The starting design is a nanobody (VHH) modelled against UPF0102 protein DCF89_09415 from Flavobacteriales, possibly a single domain of it.

Target: MTRKSAHIAIGRKGEIIALEHLRRQGHEILTTNWRHGKGELDIVSTMDQFIIITEVKTRSDSKYGEPHEDVDNRKQELLEETAEAYVNENCIDLELRFDIISITLQPQLLIDHIEDAF

Starting nanobody: EVQLVESGGGQVETGGSLRLSCQASGSTSSIYATAWFRQRPGKEREFVATIKNRDGRATYGSSVKGRFTISRDNAKSTVYLQMNSLKPEDTAVYYCYANYSGGESWGQGTQVTVSS

This is the structural model for those sequences.
Amino acid sequence: MTRKSAHIAIGRKGEIIALEHLRRQGHEILTTNWRHGKGELDIVSTMDQFIIITEVKTRSDSKYGEPHEDVDNRKQELLEETAEAYVNENCIDLELRFDIISITLQPQLLIDHIEDAF
Amino acid sequence: EVQLVESGGGQVETGGSLRLSCQASGSTSSIYATAWFRQRPGKEREFVATIKNRDGRATYGSSVKGRFTISRDNAKSTVYLQMNSLKPEDTAVYYCYANYSGGESWGQGTQVTVSS
């Protein structure tokens, strides 16, 4: 497995874990990896009268300590625009909420779900 | 970078109250949201509450809703967690977390022990 293929596999594993976590918490998954223009929504779900957009961050090992990919102002604006496109396209008038799920795979699985993170 | 220091932990009887503080330093104007998590004995770390910097919206985990209140004092760069009607199952190490434009930060944690 090449280094690039390993990173893709780690990200895919993280998304699967995040989906199972959201389902256990009572979310209904509407779509994944939804693209519009330059934006992408990792997971779109609904619960408690919200449309919830979840950004998934996955690390293979907690020992690497490098900063997580941040959601800076530009990325936040793009996510908000993309989410508005999603709800408009699907005729949804529920309030948007943006969550972050951080997943660390090694040495043991950690799932940190930050609700309403930005 | 943002650094976080928790305080206010301690021992309290069932039904009592405590107020936790999380003081932020460094690039505090870049914070998007501050949250509290807790780790109960033998359990995974779980979400407690978030307060968003932009509009002050607070979001709570179901186990603490109605009993805990998150608030902020921007002049002091401090976020508070008011914990009322405490139960033995609220015994945990409480961690402050910040999401900001340069990344994320965690505090070292403060112990809360609720005795019966």
């Amino acid at each position: 497995m090449t280094r690039k293929s390993a990173h893709i596999a780690i990200g895919r594993k993280g998304e699967i874990i995040a989906l199972e976590h959201l389902r256990r918490q009572g979310h209904e998954i509407l779509t994944t990896n939804w693209r519009h223009g330059k934006g992408e929504l990792d997971i779109v779900s609904t619960m408690d009268q919200f449309i919830i957009i979840t950004e998934v961050k996955t690390r293979s090992d907690s020992k690497y300590g490098e900063p997580h990919e941040d959601v800076d102002n530009r990325k936040q604006e793009l996510l908000e625009e993309t989410a508005e496109a999603y709800v408009n396209e699907n005729c949804i008038d529920l309030e948007l909420r943006f969550d972050i799920i951080s997943i660390t795979l090694q040495p043991q699985l950690l799932i940190d779900h930050i609700e309403d993170a930005f | 970078e943002v650094q976080l220091v928790e305080s206010g932990g301690g021992q309290v009887e069932t039904g009592g109250s405590l107020r936790l503080s999380c003081q932020a330093s460094g690039s505090t104007s870049s914070i998007y949201a501050t949250a509290w998590f807790r780790q109960r004995p033998g359990k995974e770390r779980e979400f407690v509450a978030t307060i968003k910097n932009r509009d002050g919206r607070a979001t709570y985990g179901s186990s603490v809703k109605g009993r805990f209140t998150i608030s902020r004092d921007n002049a002091k760069s401090t976020v508070y967690l008011q914990m009322n009607s405490l139960k033995p199952e609220d015994t945990a190490v409480y961690y402050c977390y910040a999401n900001y434009s340069g990344g994320e930060s965690w505090g070292q944690g403060t112990q809360v022990t609720v005795s019966s």

Numbering runs sequentially along each chain, not by an antibody scheme. The nanobody's framework residues Phe37, Arg45, Phe47 and Trp106 lie along the target's C-terminal stretch, from Asp112 to Glu115. CDR2 forms salt bridges with target Glu80, Glu95 and Asp116, CDR1 reaches the loop around target Asn73, and CDR3 touches target His68, Ile114 and Ala117.

All structures and binding outcomes here are computed predictions, not measurements. Each step mutates the nanobody of the current lead, initially the starting design.

## Step 1: Positions 33, 59 and 103

Would phenylalanine in place of Ala33, tyrosine in place of Thr59 and asparagine in place of Gly103 be preferred over the current lead? No, predicted binding is far worse. Ala33 rests on target Ala117, Thr59 hydrogen-bonds to target Asp116, and Gly103 grazes target His68 and Asp70. The variant has no reliable placement. Crowding is plausible, since each side chain grows, but no single mutation can be blamed.

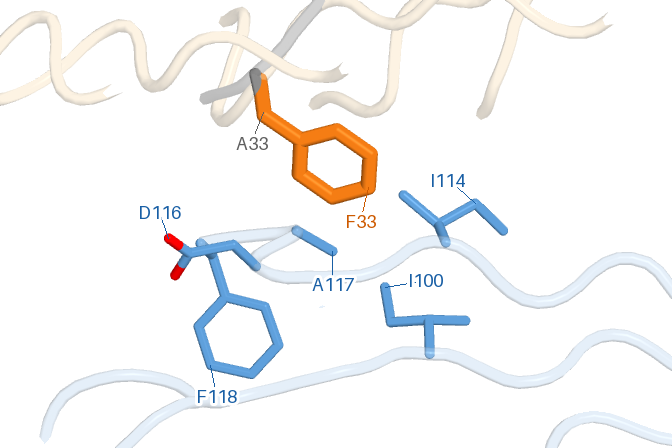
Phenylalanine in place of Ala33, overlaid on the earlier pose near target Ala117 and Phe118, with the old side chain gray, the new orange and target residues blue. In every panel, a dashed line is a polar contact in that particular model; a bond that most other predictions lack is treated as absent in the text.

## Step 2: Position 59

Does aspartate in place of Thr59 tighten or loosen the modelled complex? It loosens it greatly. This CDR2 threonine packs against and hydrogen-bonds to target Asp116. Aspartate would set one negative charge against another, which may be why no convincing pose emerges.

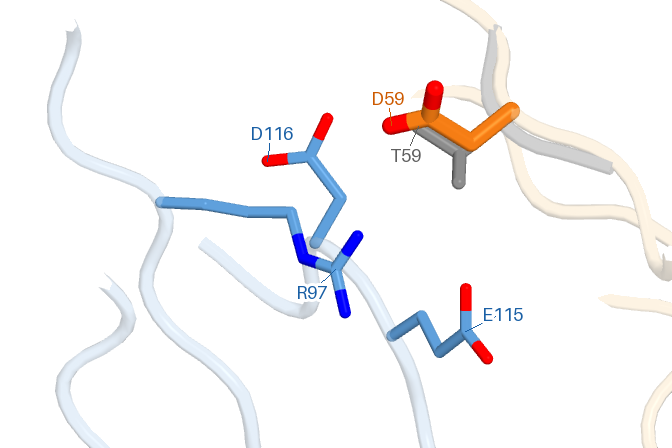
Aspartate in place of Thr59, overlaid on the earlier pose near target Glu115 and Asp116.

## Step 3: Position 100

Is leucine in place of Tyr100 worth pursuing? No, it is predicted to bind far worse. The CDR3 tyrosine only brushes target Asp70, and leucine only brushes target Asp72. Such faint contacts do not explain the loss.

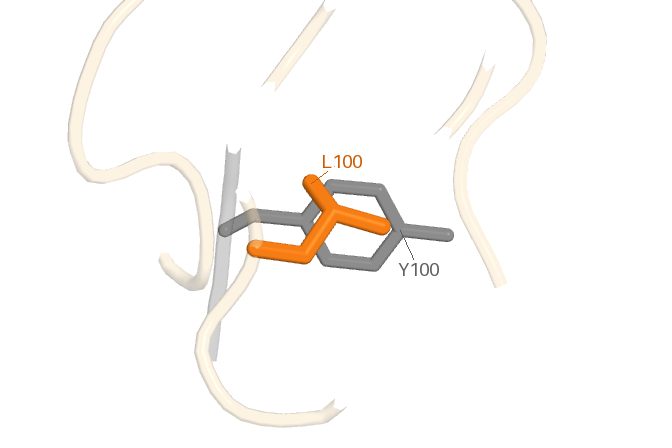
Leucine in place of Tyr100, with no target residue close enough to draw.

## Step 4: Position 52

Is tyrosine in place of Lys52 an upgrade? No, it is a large predicted downgrade. The CDR2 lysine forms a salt bridge with target Asp116 and packs against target Phe118. Neutral tyrosine cannot keep that bridge, a likely reason the variant finds no dependable pose.

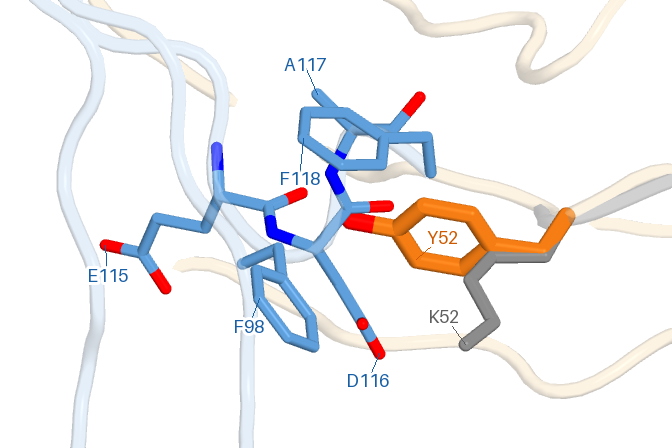
Tyrosine in place of Lys52, overlaid on the earlier pose near target Asp116 and Phe118.

## Step 5: Positions 32 and 50

Would phenylalanine in place of Tyr32, with histidine in place of Thr50, be preferred? Yes, predicted binding improves, and this becomes the current lead. The pose shifts. In CDR1, Tyr32 hydrogen-bonds to the target backbone at Val71 and Asn73, whereas phenylalanine, lacking the hydroxyl, packs against target Lys75, Gln76 and Phe118. In CDR2, histidine trades threonine's bond to the target's Glu115 backbone for bonds at Asp116 and Ala117, and rests on target Ile114. The new packing may outweigh the lost salt bridge from nanobody Arg57 to target Glu95, but the two mutations cannot be separated.

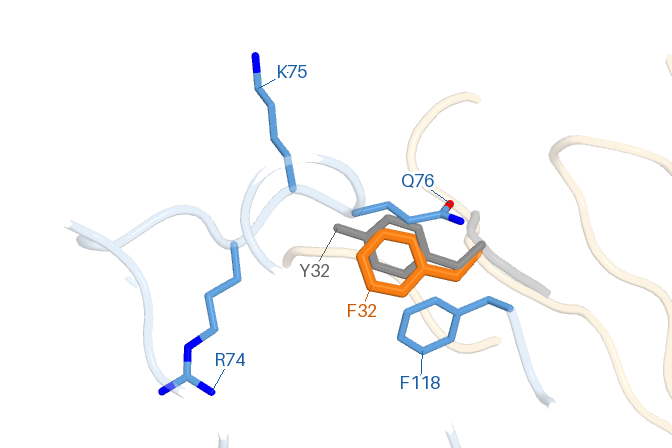
Phenylalanine in place of Tyr32 near target Lys75, Gln76 and Phe118, with the old nanobody overlaid on the new pose.

## Step 6: Positions 33, 50 and 104

What do proline in place of Ala33, threonine in place of His50 and aspartate in place of Glu104 do to the modelled complex? They loosen it greatly, leaving no trustworthy pose. His50's packing is given up, and aspartate shortens a side chain that reaches target Lys57 and Ser102. Proline could also distort CDR1, though the cause is unresolved.

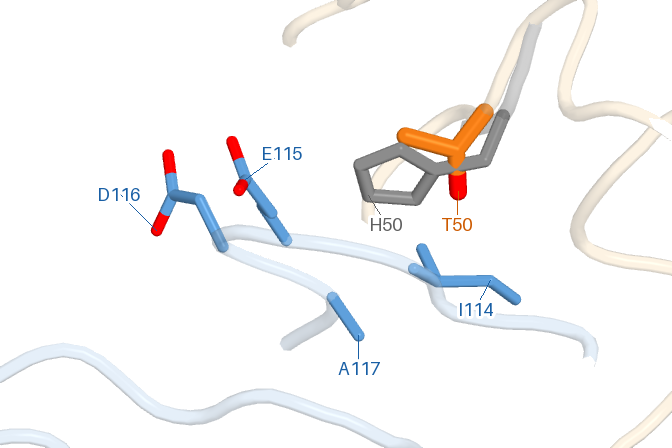
Threonine in place of His50, overlaid on the earlier pose near target Ile114 to Ala117.

## Step 7: Positions 32, 101 and 104

Is it worth pursuing valine in place of Phe32, leucine in place of Ser101 and glycine in place of Glu104? No, predicted binding is far worse. Valine offers less surface to target Phe118, leucine lacks the hydroxyl of a serine that bonds to target Asn73, and glycine has no side chain to reach target Lys57. Any of these could explain why the pose becomes uncertain.

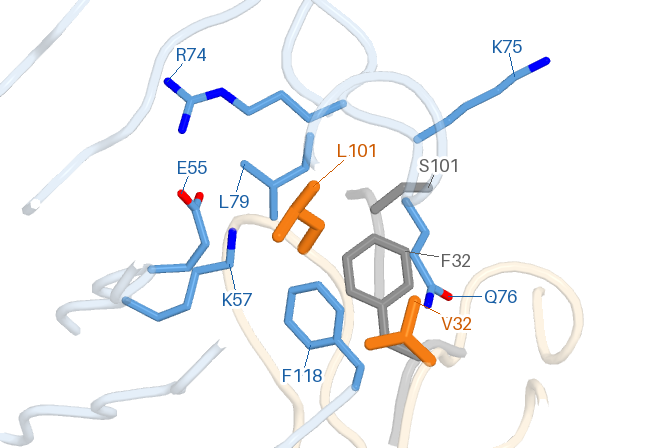
Leucine in place of Ser101 and valine in place of Phe32, overlaid on the earlier pose near target Lys57, Gln76 and Phe118.

## Step 8: Position 32

Is methionine in place of Phe32 an upgrade? Yes, the prediction improves, and methionine is carried into the current lead. Both side chains pack against target Lys75, Gln76 and Phe118, so the contacts alone do not explain the gain. Flexible methionine may fit this surface more closely in this pose.

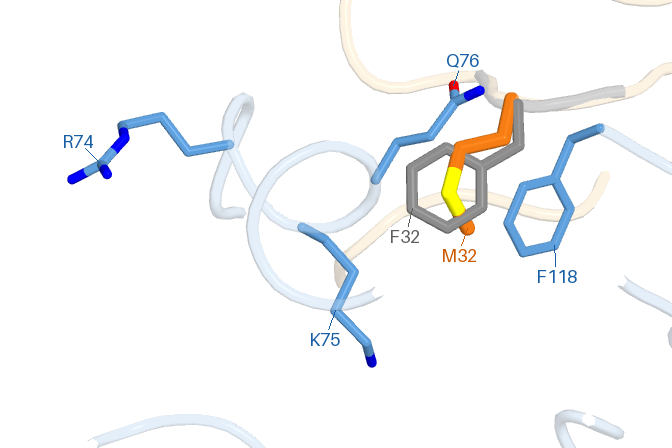
Methionine in place of Phe32 beside target Lys75, Gln76 and Phe118.

## Step 9: Positions 32 and 52

Would phenylalanine in place of Met32, with arginine in place of Lys52, be preferred? No, the current lead is predicted to bind better. Phenylalanine keeps target Gln76 and Phe118 but loses Lys75. Arginine preserves the salt bridge to target Asp116 while packing less against it. Undoing step 8 could account for the decline, so arginine's own effect is unclear.

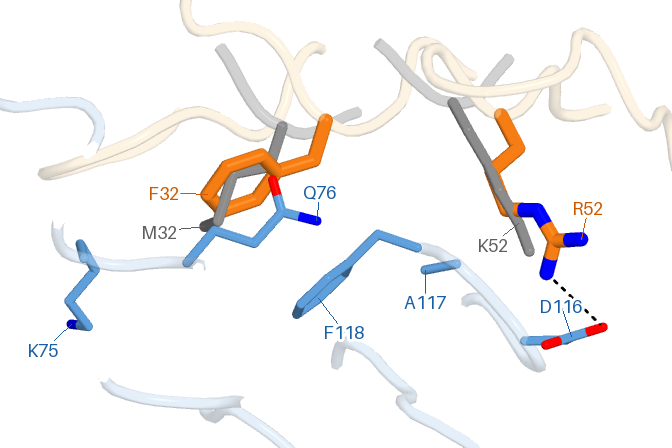
Phenylalanine in place of Met32 and arginine in place of Lys52, near target Gln76, Asp116 and Phe118.

## Step 10: Positions 30, 35 and 101

Do asparagine in place of Ser30, valine in place of Ala35 and leucine in place of Ser101 tighten the modelled complex? No, they loosen it greatly. Asparagine and valine turn glancing contacts with target Val71 and Ile114, respectively, into packing. Leucine gives up serine's bond to the target's Asp72 backbone and meets target Lys57, Lys75 and Gln76. Meanwhile, nanobody Met32, Phe47 and Tyr97 each lose some packing, suggesting that the added bulk displaces useful contacts.

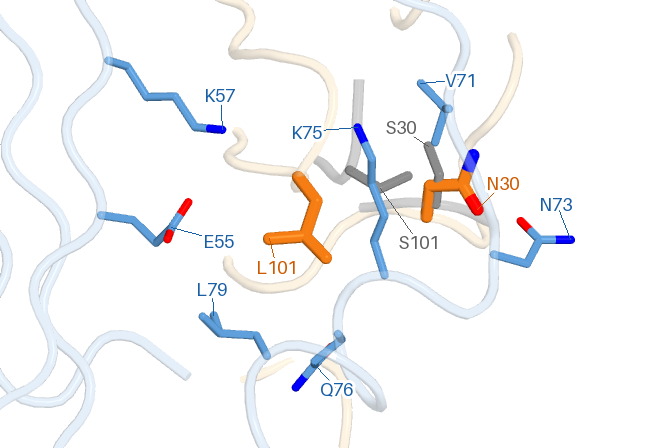
Leucine in place of Ser101 and asparagine in place of Ser30, near target Lys57, Val71 and Gln76.

## Step 11: Positions 33, 102 and 104

Is a variant with isoleucine in place of Ala33, asparagine in place of Gly102 and glutamine in place of Glu104 worth pursuing? No, it is predicted to bind far worse and has no settled pose. Gly102 bonds through its backbone to target His68 and Glu69, an approach that a side chain might obstruct. Glutamine removes a negative charge beside target Lys57, and isoleucine adds bulk near target Ala117. Their shares of the loss are unknown.

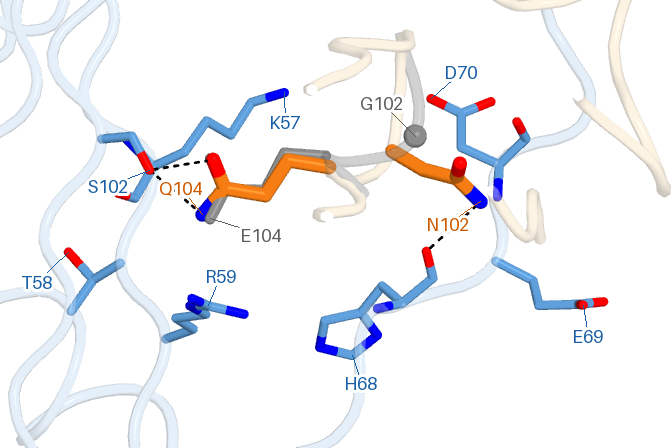
Glutamine in place of Glu104 and asparagine in place of Gly102, near target Lys57, His68 and Glu69.

## Step 12: Positions 32 and 104

Is phenylalanine in place of Met32, with aspartate in place of Glu104, an upgrade? No, it is a predicted downgrade. Both keep their predecessors' partners, though nanobody Ser101 loses its bond to the target's Asp72 backbone. As in step 9, giving up methionine may be explanation enough.

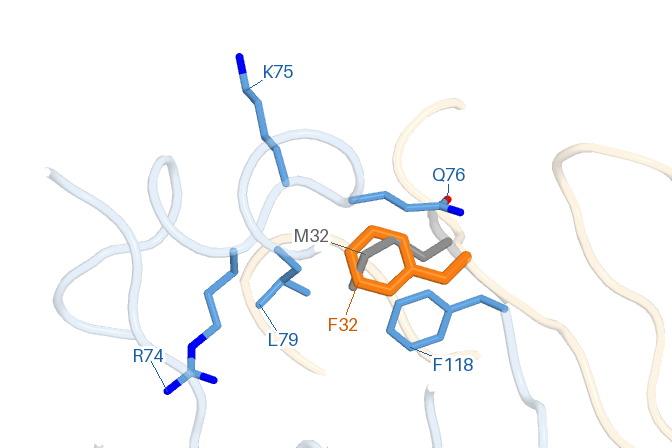
Phenylalanine in place of Met32 beside target Lys75, Gln76 and Phe118.

## Step 13: Positions 27, 33 and 54

Would glycine in place of Ser27, histidine in place of Ala33 and aspartate in place of Arg54 be preferred? No, the current lead is predicted to bind far better, and the variant cannot be placed reliably. Ser27 has no lasting target contact, but Arg54 forms a salt bridge with Glu80 on a target helix. Reversing that charge is a likely liability, as is a bulky histidine near target Ala117.

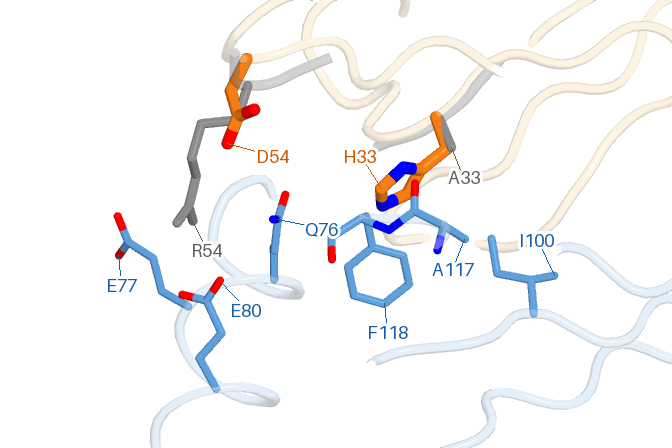
Histidine in place of Ala33 and aspartate in place of Arg54, overlaid on the earlier pose near target Glu80 and Ala117.

## Step 14: Position 32

Does serine in place of Met32 tighten or loosen the modelled complex? It loosens it. Serine still touches target Phe118 but no longer reaches Lys75 or Gln76. New hydrogen bonds from CDR3 to target Lys57 apparently fail to compensate, suggesting that this position needs a larger side chain.

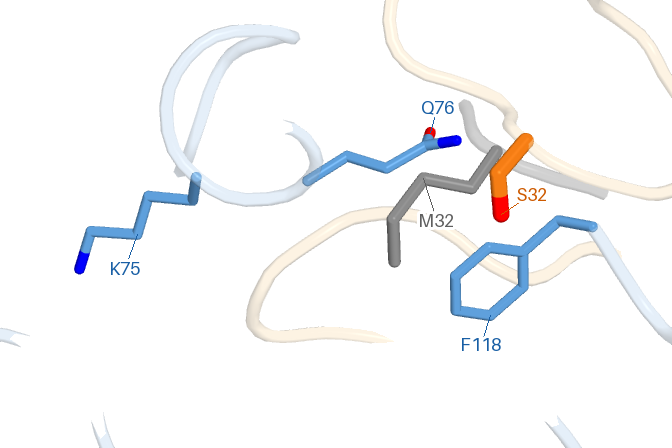
Serine in place of Met32 near target Lys75, Gln76 and Phe118.

## Step 15: Positions 32, 50 and 52

Is it worth pursuing phenylalanine in place of Met32, threonine in place of His50 and arginine in place of Lys52? Yes, predicted binding improves, and all three enter the current lead. The pose shifts, and phenylalanine packs against target Val71, Asn73, Gln76 and Phe118. Threonine restores the bond to the target's Glu115 backbone, arginine keeps the bridge to target Asp116, and nanobody Ala33 settles back onto target Ala117.

This variant differs from that of step 9 only at position 50. Alongside Phe32 and Arg52, the predictions therefore favor threonine over histidine, perhaps because it permits this pose.

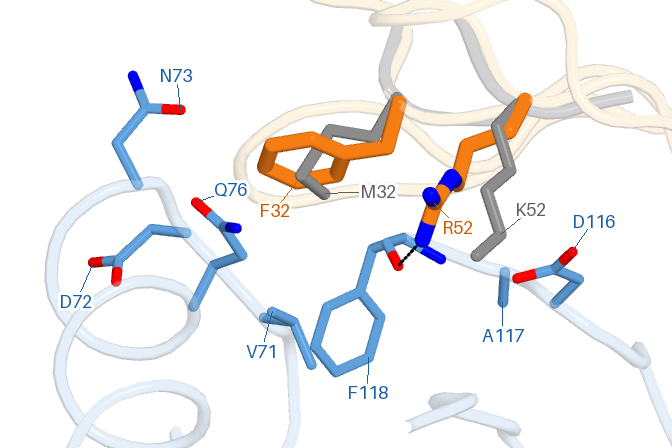
Phenylalanine in place of Met32 and arginine in place of Lys52 near target Val71, Asp116 and Phe118, with the old nanobody overlaid on the new pose.

## Step 16: Positions 97 and 102

Is glycine in place of Tyr97, with arginine in place of Gly102, an upgrade? No, it is a large predicted downgrade, without a credible pose. The first mutation removes a ring that lies on target Ile114. The second adds a long side chain where the CDR3 backbone bonds to the backbone of target Val71. Either could be responsible.

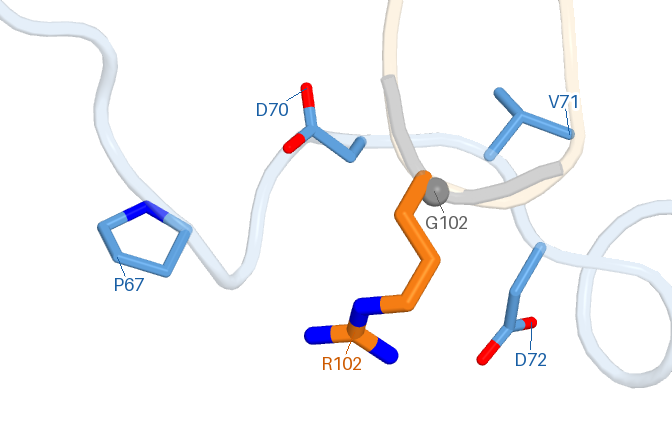
Arginine in place of Gly102, overlaid on the earlier pose near target Asp70, Val71 and Asp72.

## Step 17: Position 50

Would asparagine in place of Thr50 be preferred? No, predicted binding is far worse. Asparagine keeps the hydrogen bond to the target's Glu115 backbone and adds another at Asp116. The contacts do not account for the loss, and they show that an extra hydrogen bond is no guarantee of a better prediction.

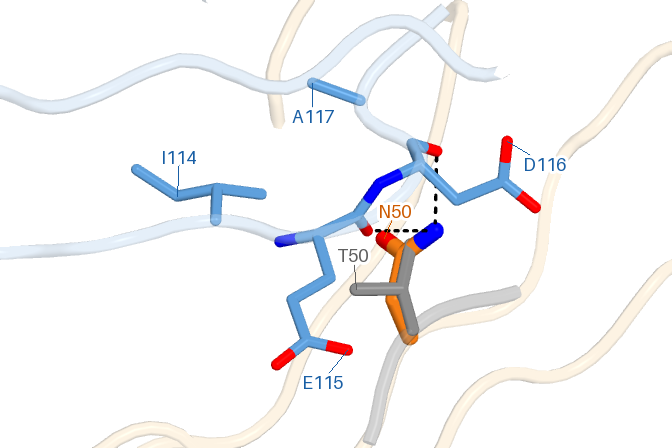
Asparagine in place of Thr50 beside target Glu115 and Asp116.

## Step 18: Positions 32 and 33

Do tyrosine in place of Phe32 and leucine in place of Ala33 tighten or loosen the modelled complex? They loosen it greatly, and the pose is no longer well defined. Tyrosine adds a hydroxyl to the ring lying against target Val71 and Phe118, while leucine must fit where alanine meets target Ala117. The starting design accommodates tyrosine, so leucine is the likelier cause, though it is untested alone.

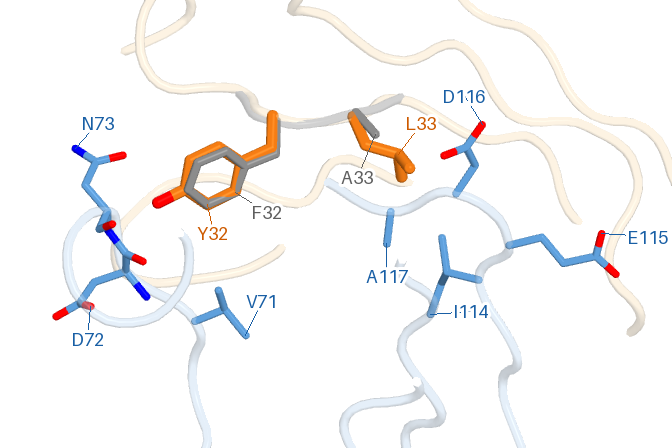
Tyrosine in place of Phe32 and leucine in place of Ala33, overlaid on the earlier pose near target Val71, Asn73 and Ala117.

## Step 19: Position 59

Is glutamate in place of Thr59 worth pursuing? No, it is predicted to bind far worse, with no reliable placement. Threonine packs against target Glu115 and hydrogen-bonds to target Asp116. As with aspartate in step 2, repulsion by this acidic pair is the likely reason.

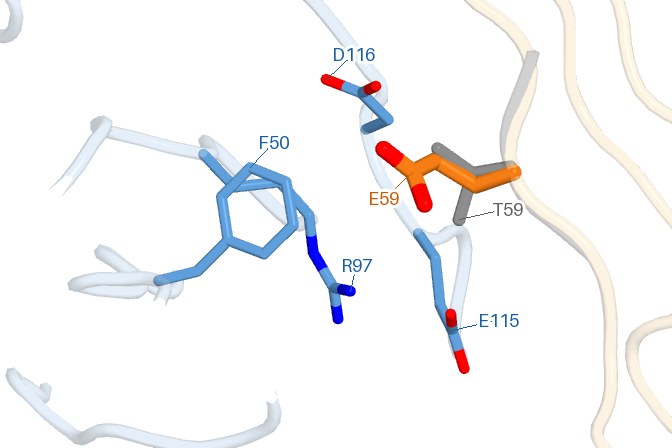
Glutamate in place of Thr59, overlaid on the earlier pose near target Glu115 and Asp116.

## What this target favors

The best design is the one from step 15. It has a confidently modelled interface and is predicted to bind far better than the start, although its only net mutations are phenylalanine in place of Tyr32 and arginine in place of Lys52.

Final nanobody: EVQLVESGGGQVETGGSLRLSCQASGSTSSIFATAWFRQRPGKEREFVATIRNRDGRATYGSSVKGRFTISRDNAKSTVYLQMNSLKPEDTAVYYCYANYSGGESWGQGTQVTVSS

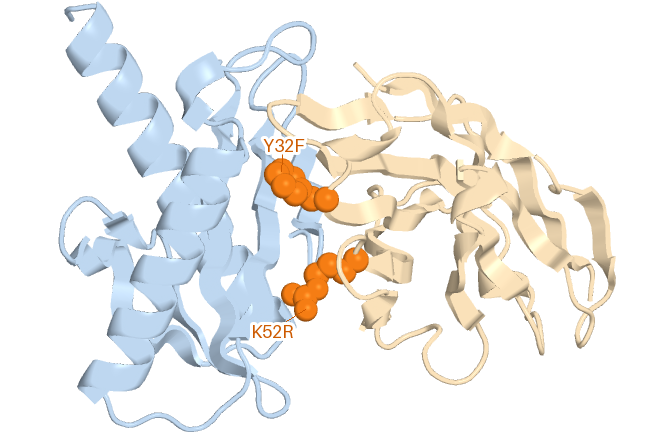
The final complex, with the target pale blue, the nanobody pale orange and side chains that differ from the start shown as orange spheres.

The predictions favor a positively charged CDR2 facing the target's acidic residues. Nanobody Arg52 pairs with target Asp116, Arg54 with target Glu80, and Arg57 with target Glu95 and Asp116. Neutral threonines suit nanobody positions 50 and 59, where they bond to the target's Glu115 backbone and to its Asp116.

They also favor a large nonpolar side chain at nanobody position 32, against target Gln76 and Phe118. Methionine does better alongside His50, while phenylalanine serves in the final combination. Nanobody Phe37, Phe47, Tyr97 and Trp106 cover target Asp112 to Glu115, and nanobody Arg45 pairs with target Asp112. In CDR3, Gly102 meets the target's Val71 backbone, and Glu104 pairs with target Lys57 and Arg59.

The clearest things to avoid in the nanobody, by these predictions, are an acid at position 59, tyrosine at 52, asparagine at 50, serine at 32 and leucine at 100. Keeping Ala33 and Gly102 small also looks prudent, although their replacements always come with other mutations.